Designing a minibinder against a STAS domain-containing protein

The target, a STAS domain-containing protein: MTAGIVAITVPNSGSELPELADWLRGEDQLRGRVQLFDAVVVGVSSTSADVFCRSLFAWLTRCRETRVSLKVKRSGAAEELELDFGAASDADQVLVAVQGFLDQS

The starting binder, 85 residues long: SPEVMRAFYYIEYLYMIDVGKPSKRIYQLLAELADMFDNGDKLEDILEVAKRAREYINGDENVPEKIKEAVEDLVTAIEEAIAAN

The two are predicted to dock like this:
Amino acid sequence: MTAGIVAITVPNSGSELPELADWLRGEDQLRGRVQLFDAVVVGVSSTSADVFCRSLFAWLTRCRETRVSLKVKRSGAAEELELDFGAASDADQVLVAVQGFLDQS
Amino acid sequence: SPEVMRAFYYIEYLYMIDVGKPSKRIYQLLAELADMFDNGDKLEDILEVAKRAREYINGDENVPEKIKEAVEDLVTAIEEAIAAN
């Protein structure tokens, strides 16, 4: 079940967004849930958020050290979570924040 | 259908970048659509909910024209997916 969507931007360069979209589409649990607009948009559930976060951090650490901005919106709600982080950030803390936000009623 | 999912995610994205906050009824209909897609519901049933969402979106004067166009594109994409079957 899709619990929300995540929009990903790269503040310094938009040109890496198509590559990020293709990278995330390599995850079986994310296939069909990745769209490219002005941002990379991913449909996530509480179970796929782990795959999403780990794949995103893997991309951040591969010779493309940059920062990303995430905007997360839970389905059926107006509230949004905004995060800004890079490869050196704590991946587990990001995952906990995203999963905790998606699990709110 | 990839085209239907892209059209649906575009509406969600437009609301996320804050080009007008949806009413509670619009939020509920978008959440219902998301559940229907995840459950693999029949496209005809999804179309009926999408038309309800279009009705509420079109009737809300605070909703930007871009979002009204996006919901029309969603309805069209669903209709085309049904016709292809």

The site is a set of target strands and their adjoining loops. Binder helix 1 lies across the target's nonpolar I5, A7, F37 and V41, with polar Q35 alongside. Helix 2 reaches target M1, T2 and R33 at one end and the G76 to A78 loop at the other. All structures and binding changes here are computational predictions, and none is confirmed by measurement.

Q: Binder Y27, in helix 2, rests against target G76, A77 and A78. Is Y27D expected to increase affinity?

A: Yes, an increase is expected. D27 keeps contact with target G76, forms a salt bridge with K73 and hydrogen-bonds to the A77 backbone. A small carboxylate probably suits this lysine and loop backbone better than an aromatic ring does. Y27D is carried forward in the best design so far.

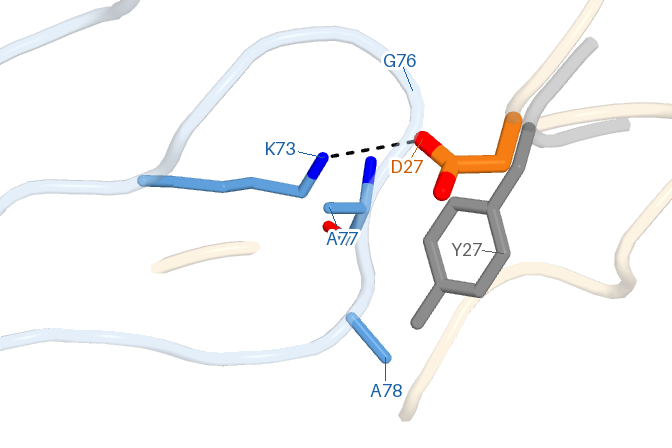
Y27D, with the old side chain gray, the new one orange, and target K73, G76, A77 and A78 blue. Here and below, any dashes link polar atoms that lie close in one sampled model; the text follows the consensus of the predictions, so the two can differ.

Q: In helix 2, binder D35 touches target M1, while binder D38 touches target M1, hydrogen-bonds to T2 and forms a salt bridge with R33. Are D35T and D38N together harmful or helpful?

A: Harmful, by prediction, so both are dropped. T35 has no lasting contact, and N38 only grazes target A3 and R33. Losing the charge pair and hydrogen bonds is a likely cause, though the substitutions are not tested separately.

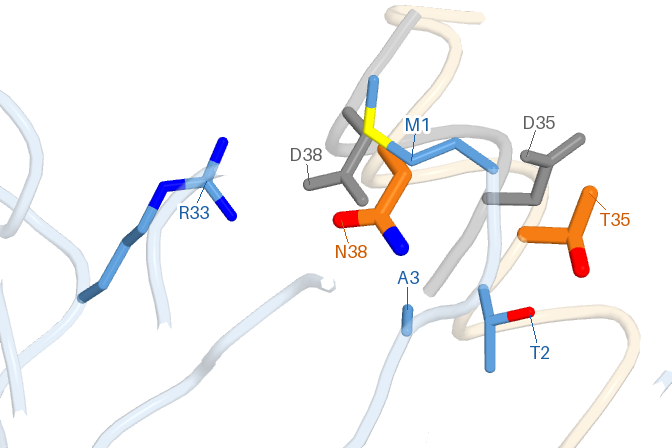
D38N and D35T beside target M1, T2, A3 and R33.

Q: Binder M5, in helix 1, only brushes target G32 and Q35. Plainly, does M5H help or harm binding?

A: It harms predicted binding, so M5 stays. H5 gains a hydrogen bond to the target G32 backbone, while binder A34 loses touch with target T2. The new bond may not repay the cost of taking polar groups out of water.

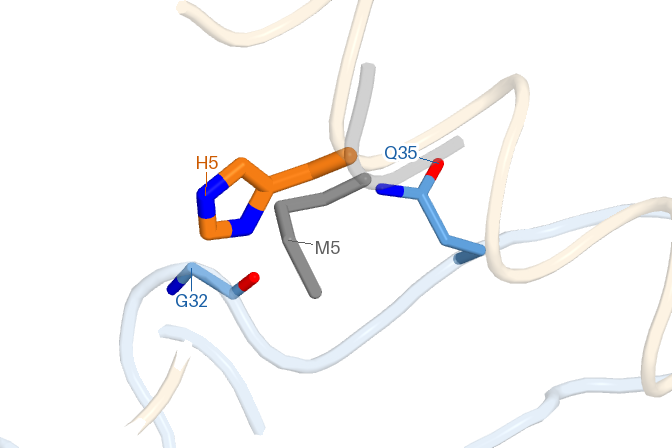
M5H beside target G32 and Q35.

Q: Binder R6, in helix 1, hydrogen-bonds to target Q35 and the L36 backbone and leans on F37. Binder D27 pairs with target K73. Would R6V with D27N tighten or loosen the grip?

A: Loosen it greatly, the prediction says, and neither is kept. V6 still touches target Q35 and F37 but has no side-chain hydrogen bonds, and N27 retains only target G76. Polar losses on both helices probably outweigh a new salt bridge from binder E12 to target K73.

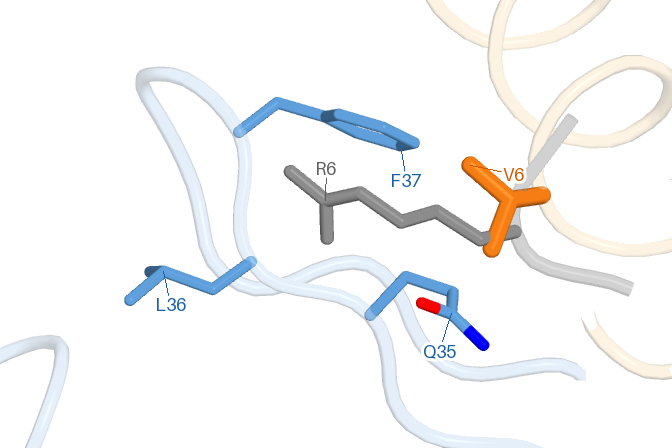
R6V beside target Q35, L36 and F37.

Q: Binder Y9, in helix 1, covers target I5, R33, Q35, F37, V41 and G43. Binder E65, in helix 4, has no stable contact. Is binding lower or higher after Y9L with E65Q?

A: Neither; predicted binding is essentially the same, and the best design so far stands. L9 reaches only target R33 and Q35, and Q65 stays off the interface. Binder Y13 gains contact with target A7, which may offset some lost coverage.

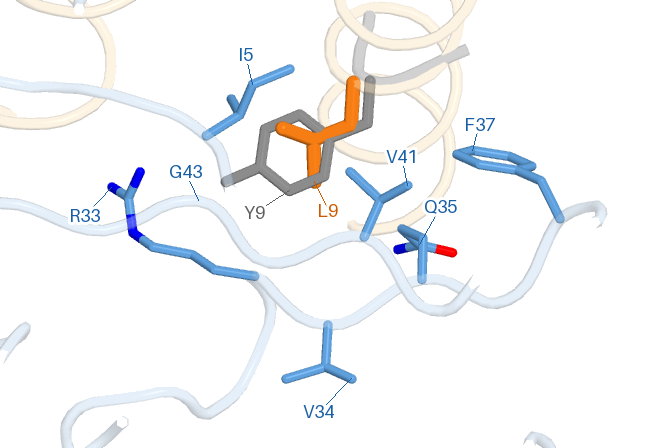
Y9L beside target I5, R33, Q35, F37 and V41.

Q: Binder R6 and Y9 both touch target Q35 and F37, with R6 supplying hydrogen bonds. Is R6D with Y9R expected to increase affinity?

A: No; little change is expected, and the pair is not adopted. D6 makes only glancing contact, but R9 hydrogen-bonds to target Q35 and lies along F37 and V41. The new arginine, about a helical turn away, may take over part of the old one's job.

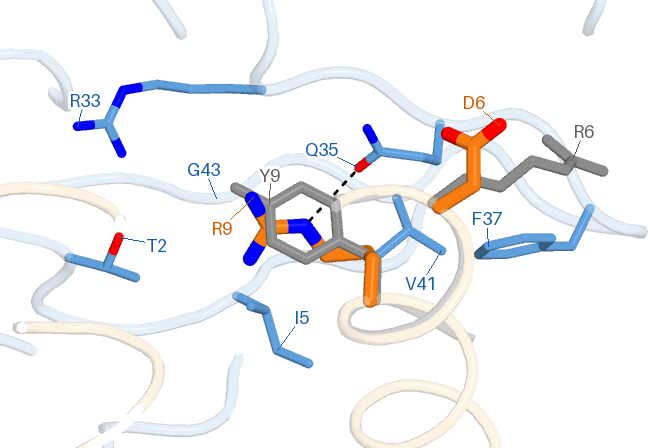
Y9R and R6D beside target R33, Q35, F37 and V41.

Q: Binder Y13, in helix 1, sits against target F37 and V41, and binder D38 holds target T2 and R33. How would Y13F with D38G change the interaction?

A: It is predicted to weaken it greatly, so both are discarded. F13 keeps the ring's contacts and adds target A7, D38 and A39, whereas G38 makes no lasting contact. Glycine is the likelier culprit, since it removes the carboxylate and tends to destabilize helices, but this trial does not isolate it.

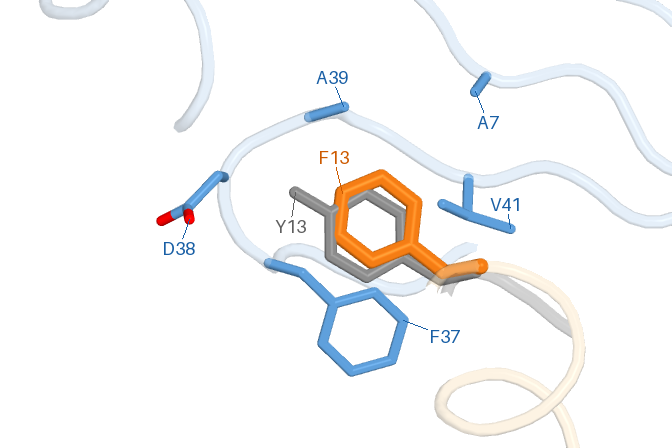
Y13F beside target A7, F37, D38, A39 and V41.

Q: Binder Y13 touches target F37 and V41, while binder D27 bonds to target K73 and A77. Are Y13H and D27A together harmful or helpful?

A: Very harmful in the modelled complex, and neither is kept. H13 retains the ring's contacts and hydrogen-bonds to target D38, but A27 touches only target G76. Binder M16 also loses a backbone hydrogen bond to target K71. The lost polar links plausibly matter more than the new ones.

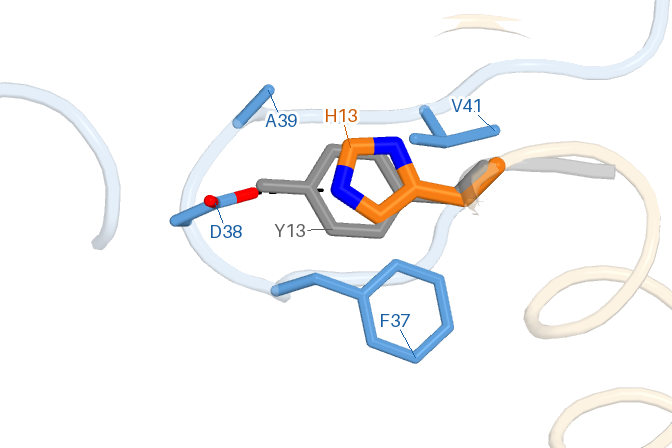
Y13H beside target F37, D38, A39 and V41.

Q: Binder R6 bonds to target Q35 and L36, and binder D27 to target K73 and A77. Does R6L with D27E help or harm binding?

A: It harms predicted binding severely and is set aside. L6 touches target Q35 and F37 without hydrogen bonds. E27 touches target G76 and A77 but misses K73, which pairs with binder E12 instead. Side-chain length therefore seems to matter at position 27, though either substitution could drive the decline.

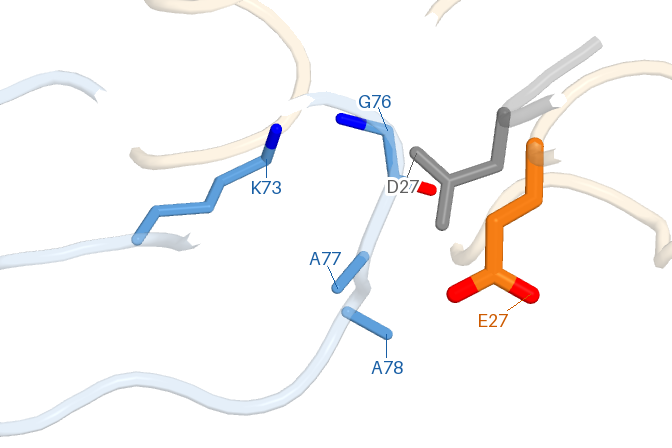
D27E beside target K73, G76, A77 and A78.

Q: Binder Y9 spreads over the strands around target V41, and binder A31, in helix 2, touches target S75. Would Y9N with A31N tighten or loosen the grip?

A: A much looser grip is predicted, so both are dropped. N9 touches only target Q35. N31 hydrogen-bonds to target S75, but the binder's hydrogen bonds to target K71 and A77 disappear. Asparagine may be too short and polar where leucine and arginine are tolerated, or extra bulk at position 31 may shift the fit.

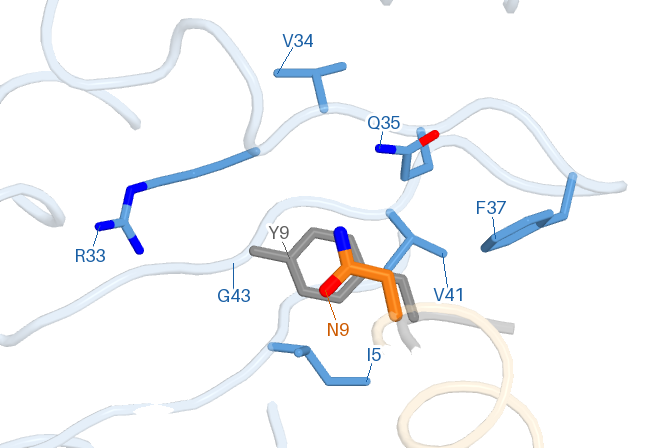
Y9N beside target I5, R33, Q35, F37 and V41.

Q: Binder R6 and Y13 both lean on target F37, with R6 also bonding to target Q35 and L36. Is binding lower or higher after R6L with Y13M?

A: Far lower, by prediction, and the pair is rejected. The binder cannot be reliably placed on the target, so its new contacts are unknown. Removing hydrogen bonds and an aromatic ring together may leave helix 1 poorly anchored.

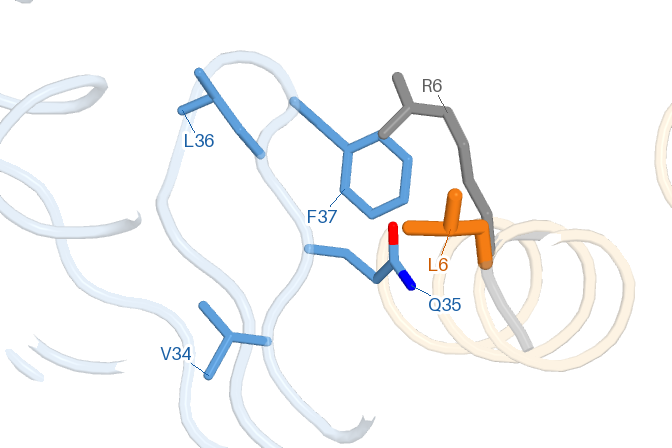
R6L, laid onto the earlier design's pose, beside target V34, Q35, L36 and F37.

Q: Binder D35 touches target M1, while binder E80, in helix 4, has no persistent contact. Is D35N with E80A expected to increase affinity?

A: Yes, an increase is expected. N35 only skims target M1 and T2, and A80 stays off the interface, so contacts do not explain the gain. Both substitutions join Y27D in the best design so far.

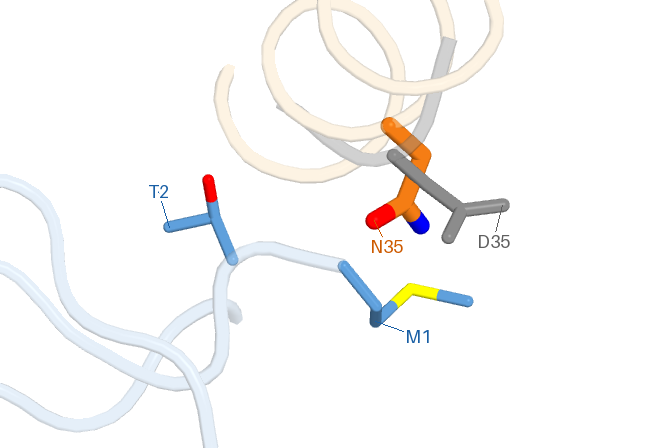
D35N beside target M1 and T2.

Q: Binder R6 still hydrogen-bonds to target Q35 and the L36 backbone. How would R6Y alone change the interaction?

A: It would weaken it, according to the prediction, so R6 stays. Y6 rests against target Q35 and F37 but makes neither bond, and the binder loses contact with target A39 and V72. This suggests that arginine's hydrogen bonds contribute something bulk cannot replace.

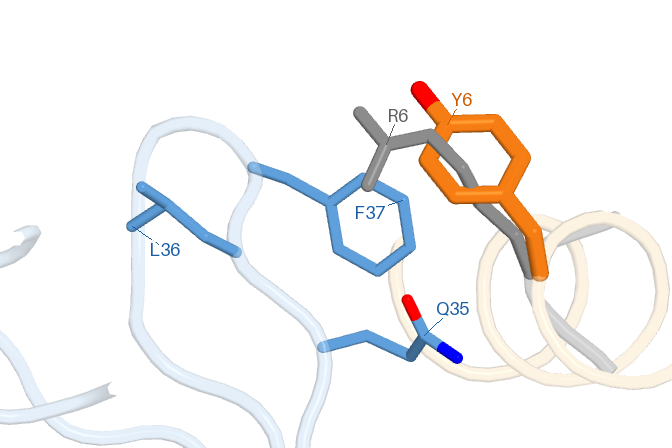
R6Y beside target Q35, L36 and F37.

Q: Binder Y10, in helix 1, lies against target F37. Is Y10V harmful or helpful to the complex?

A: Very harmful, as computed, so Y10 stays. V10 still touches target F37, but binder Y13 picks up target A7 and D38, and binder M16 loses its backbone bond to target K71. Valine probably covers the phenyl ring less well than tyrosine, and its branching is less suited to a helix.

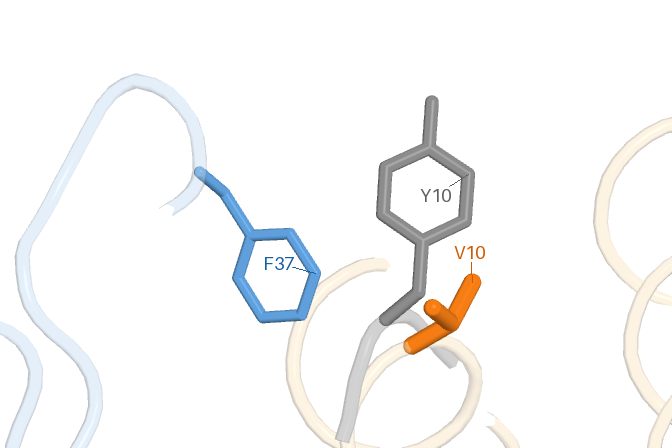
Y10V beside target F37.

Q: Binder M16, in helix 1, nestles among target I5, V6, A7, K71 and V72, and binder D38 holds target T2 and R33. Does M16D with D38T help or harm binding?

A: It harms predicted binding greatly, and neither is kept. No dependable bound arrangement emerges. A charge on a largely nonpolar patch and the loss of the partner for target R33 could each contribute.

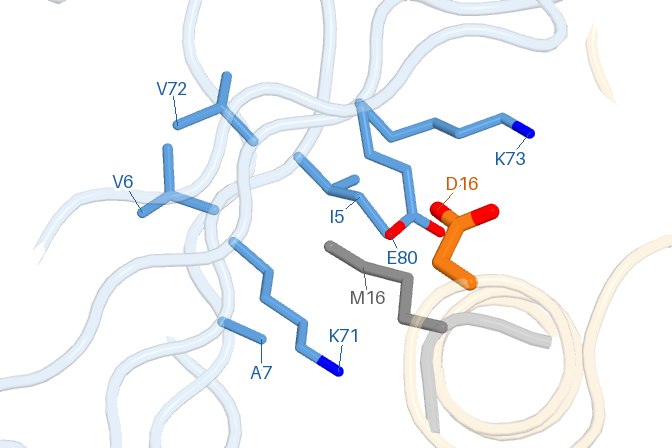
M16D beside target I5, V6, A7, K71 and V72.

Q: Binder R25, in helix 2, and K68, in helix 4, have no stable target contacts. Would R25E with K68R tighten or loosen the grip?

A: Tighten it, the prediction says, and both are kept. Neither new side chain holds the target. Binder D18, in a loop, gains a salt bridge with target K71 while coming near the like-charged target E80, and binder D27 loses its bond to target A77. The benefit may be indirect, through overall charge or loop position, and cannot be assigned to either substitution.

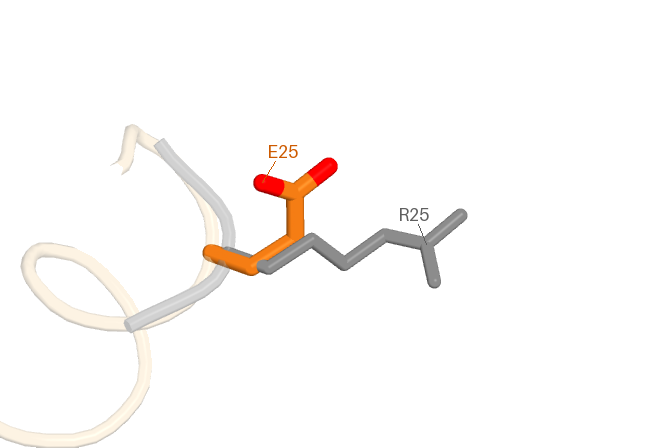
R25E, with no target residue close enough to be drawn.

The best design overall carries R25E, Y27D, D35N, K68R and E80A, and is predicted to bind far better than the start, with a confidently modelled interface: SPEVMRAFYYIEYLYMIDVGKPSKEIDQLLAELANMFDNGDKLEDILEVAKRAREYINGDENVPEKIREAVEDLVTAIEAAIAAN

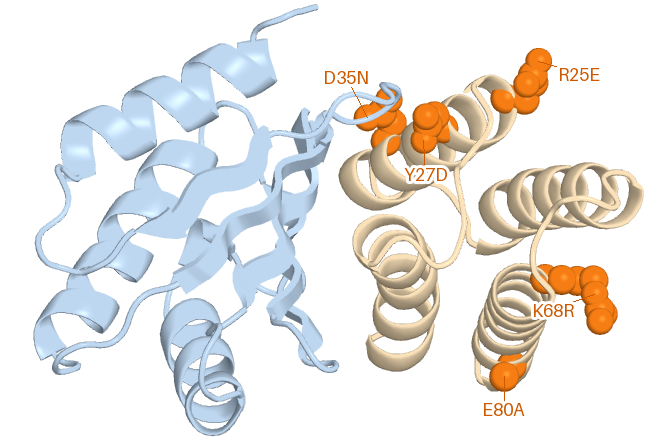
The final complex, with the target pale blue, the binder pale orange and side chains that differ from the start as orange spheres.

The predictions favor a nonpolar helix face on the target's strands, flanked by polar anchors. On binder helix 1, that means aromatic rings at positions 10 and 13 against target F37, methionine at 16 against target I5 and A7, and arginine at 6 to bond with target Q35 and L36. Position 9 tolerates leucine or arginine in the pairs tried. On helix 2, they favor aspartate at 27 for target K73 and aspartate at 38 for target T2 and R33. Single substitutions support the choices at 6, 10 and 27, while those at 13, 16 and 38 rest on paired changes.

The predictions argue against neutralizing those aspartates, lengthening the one at 27, shrinking position 10 to valine, or putting short polar side chains at 9 or 16. A new hydrogen bond alone is no assurance of better predicted binding, and changes outside the main contacts can improve it.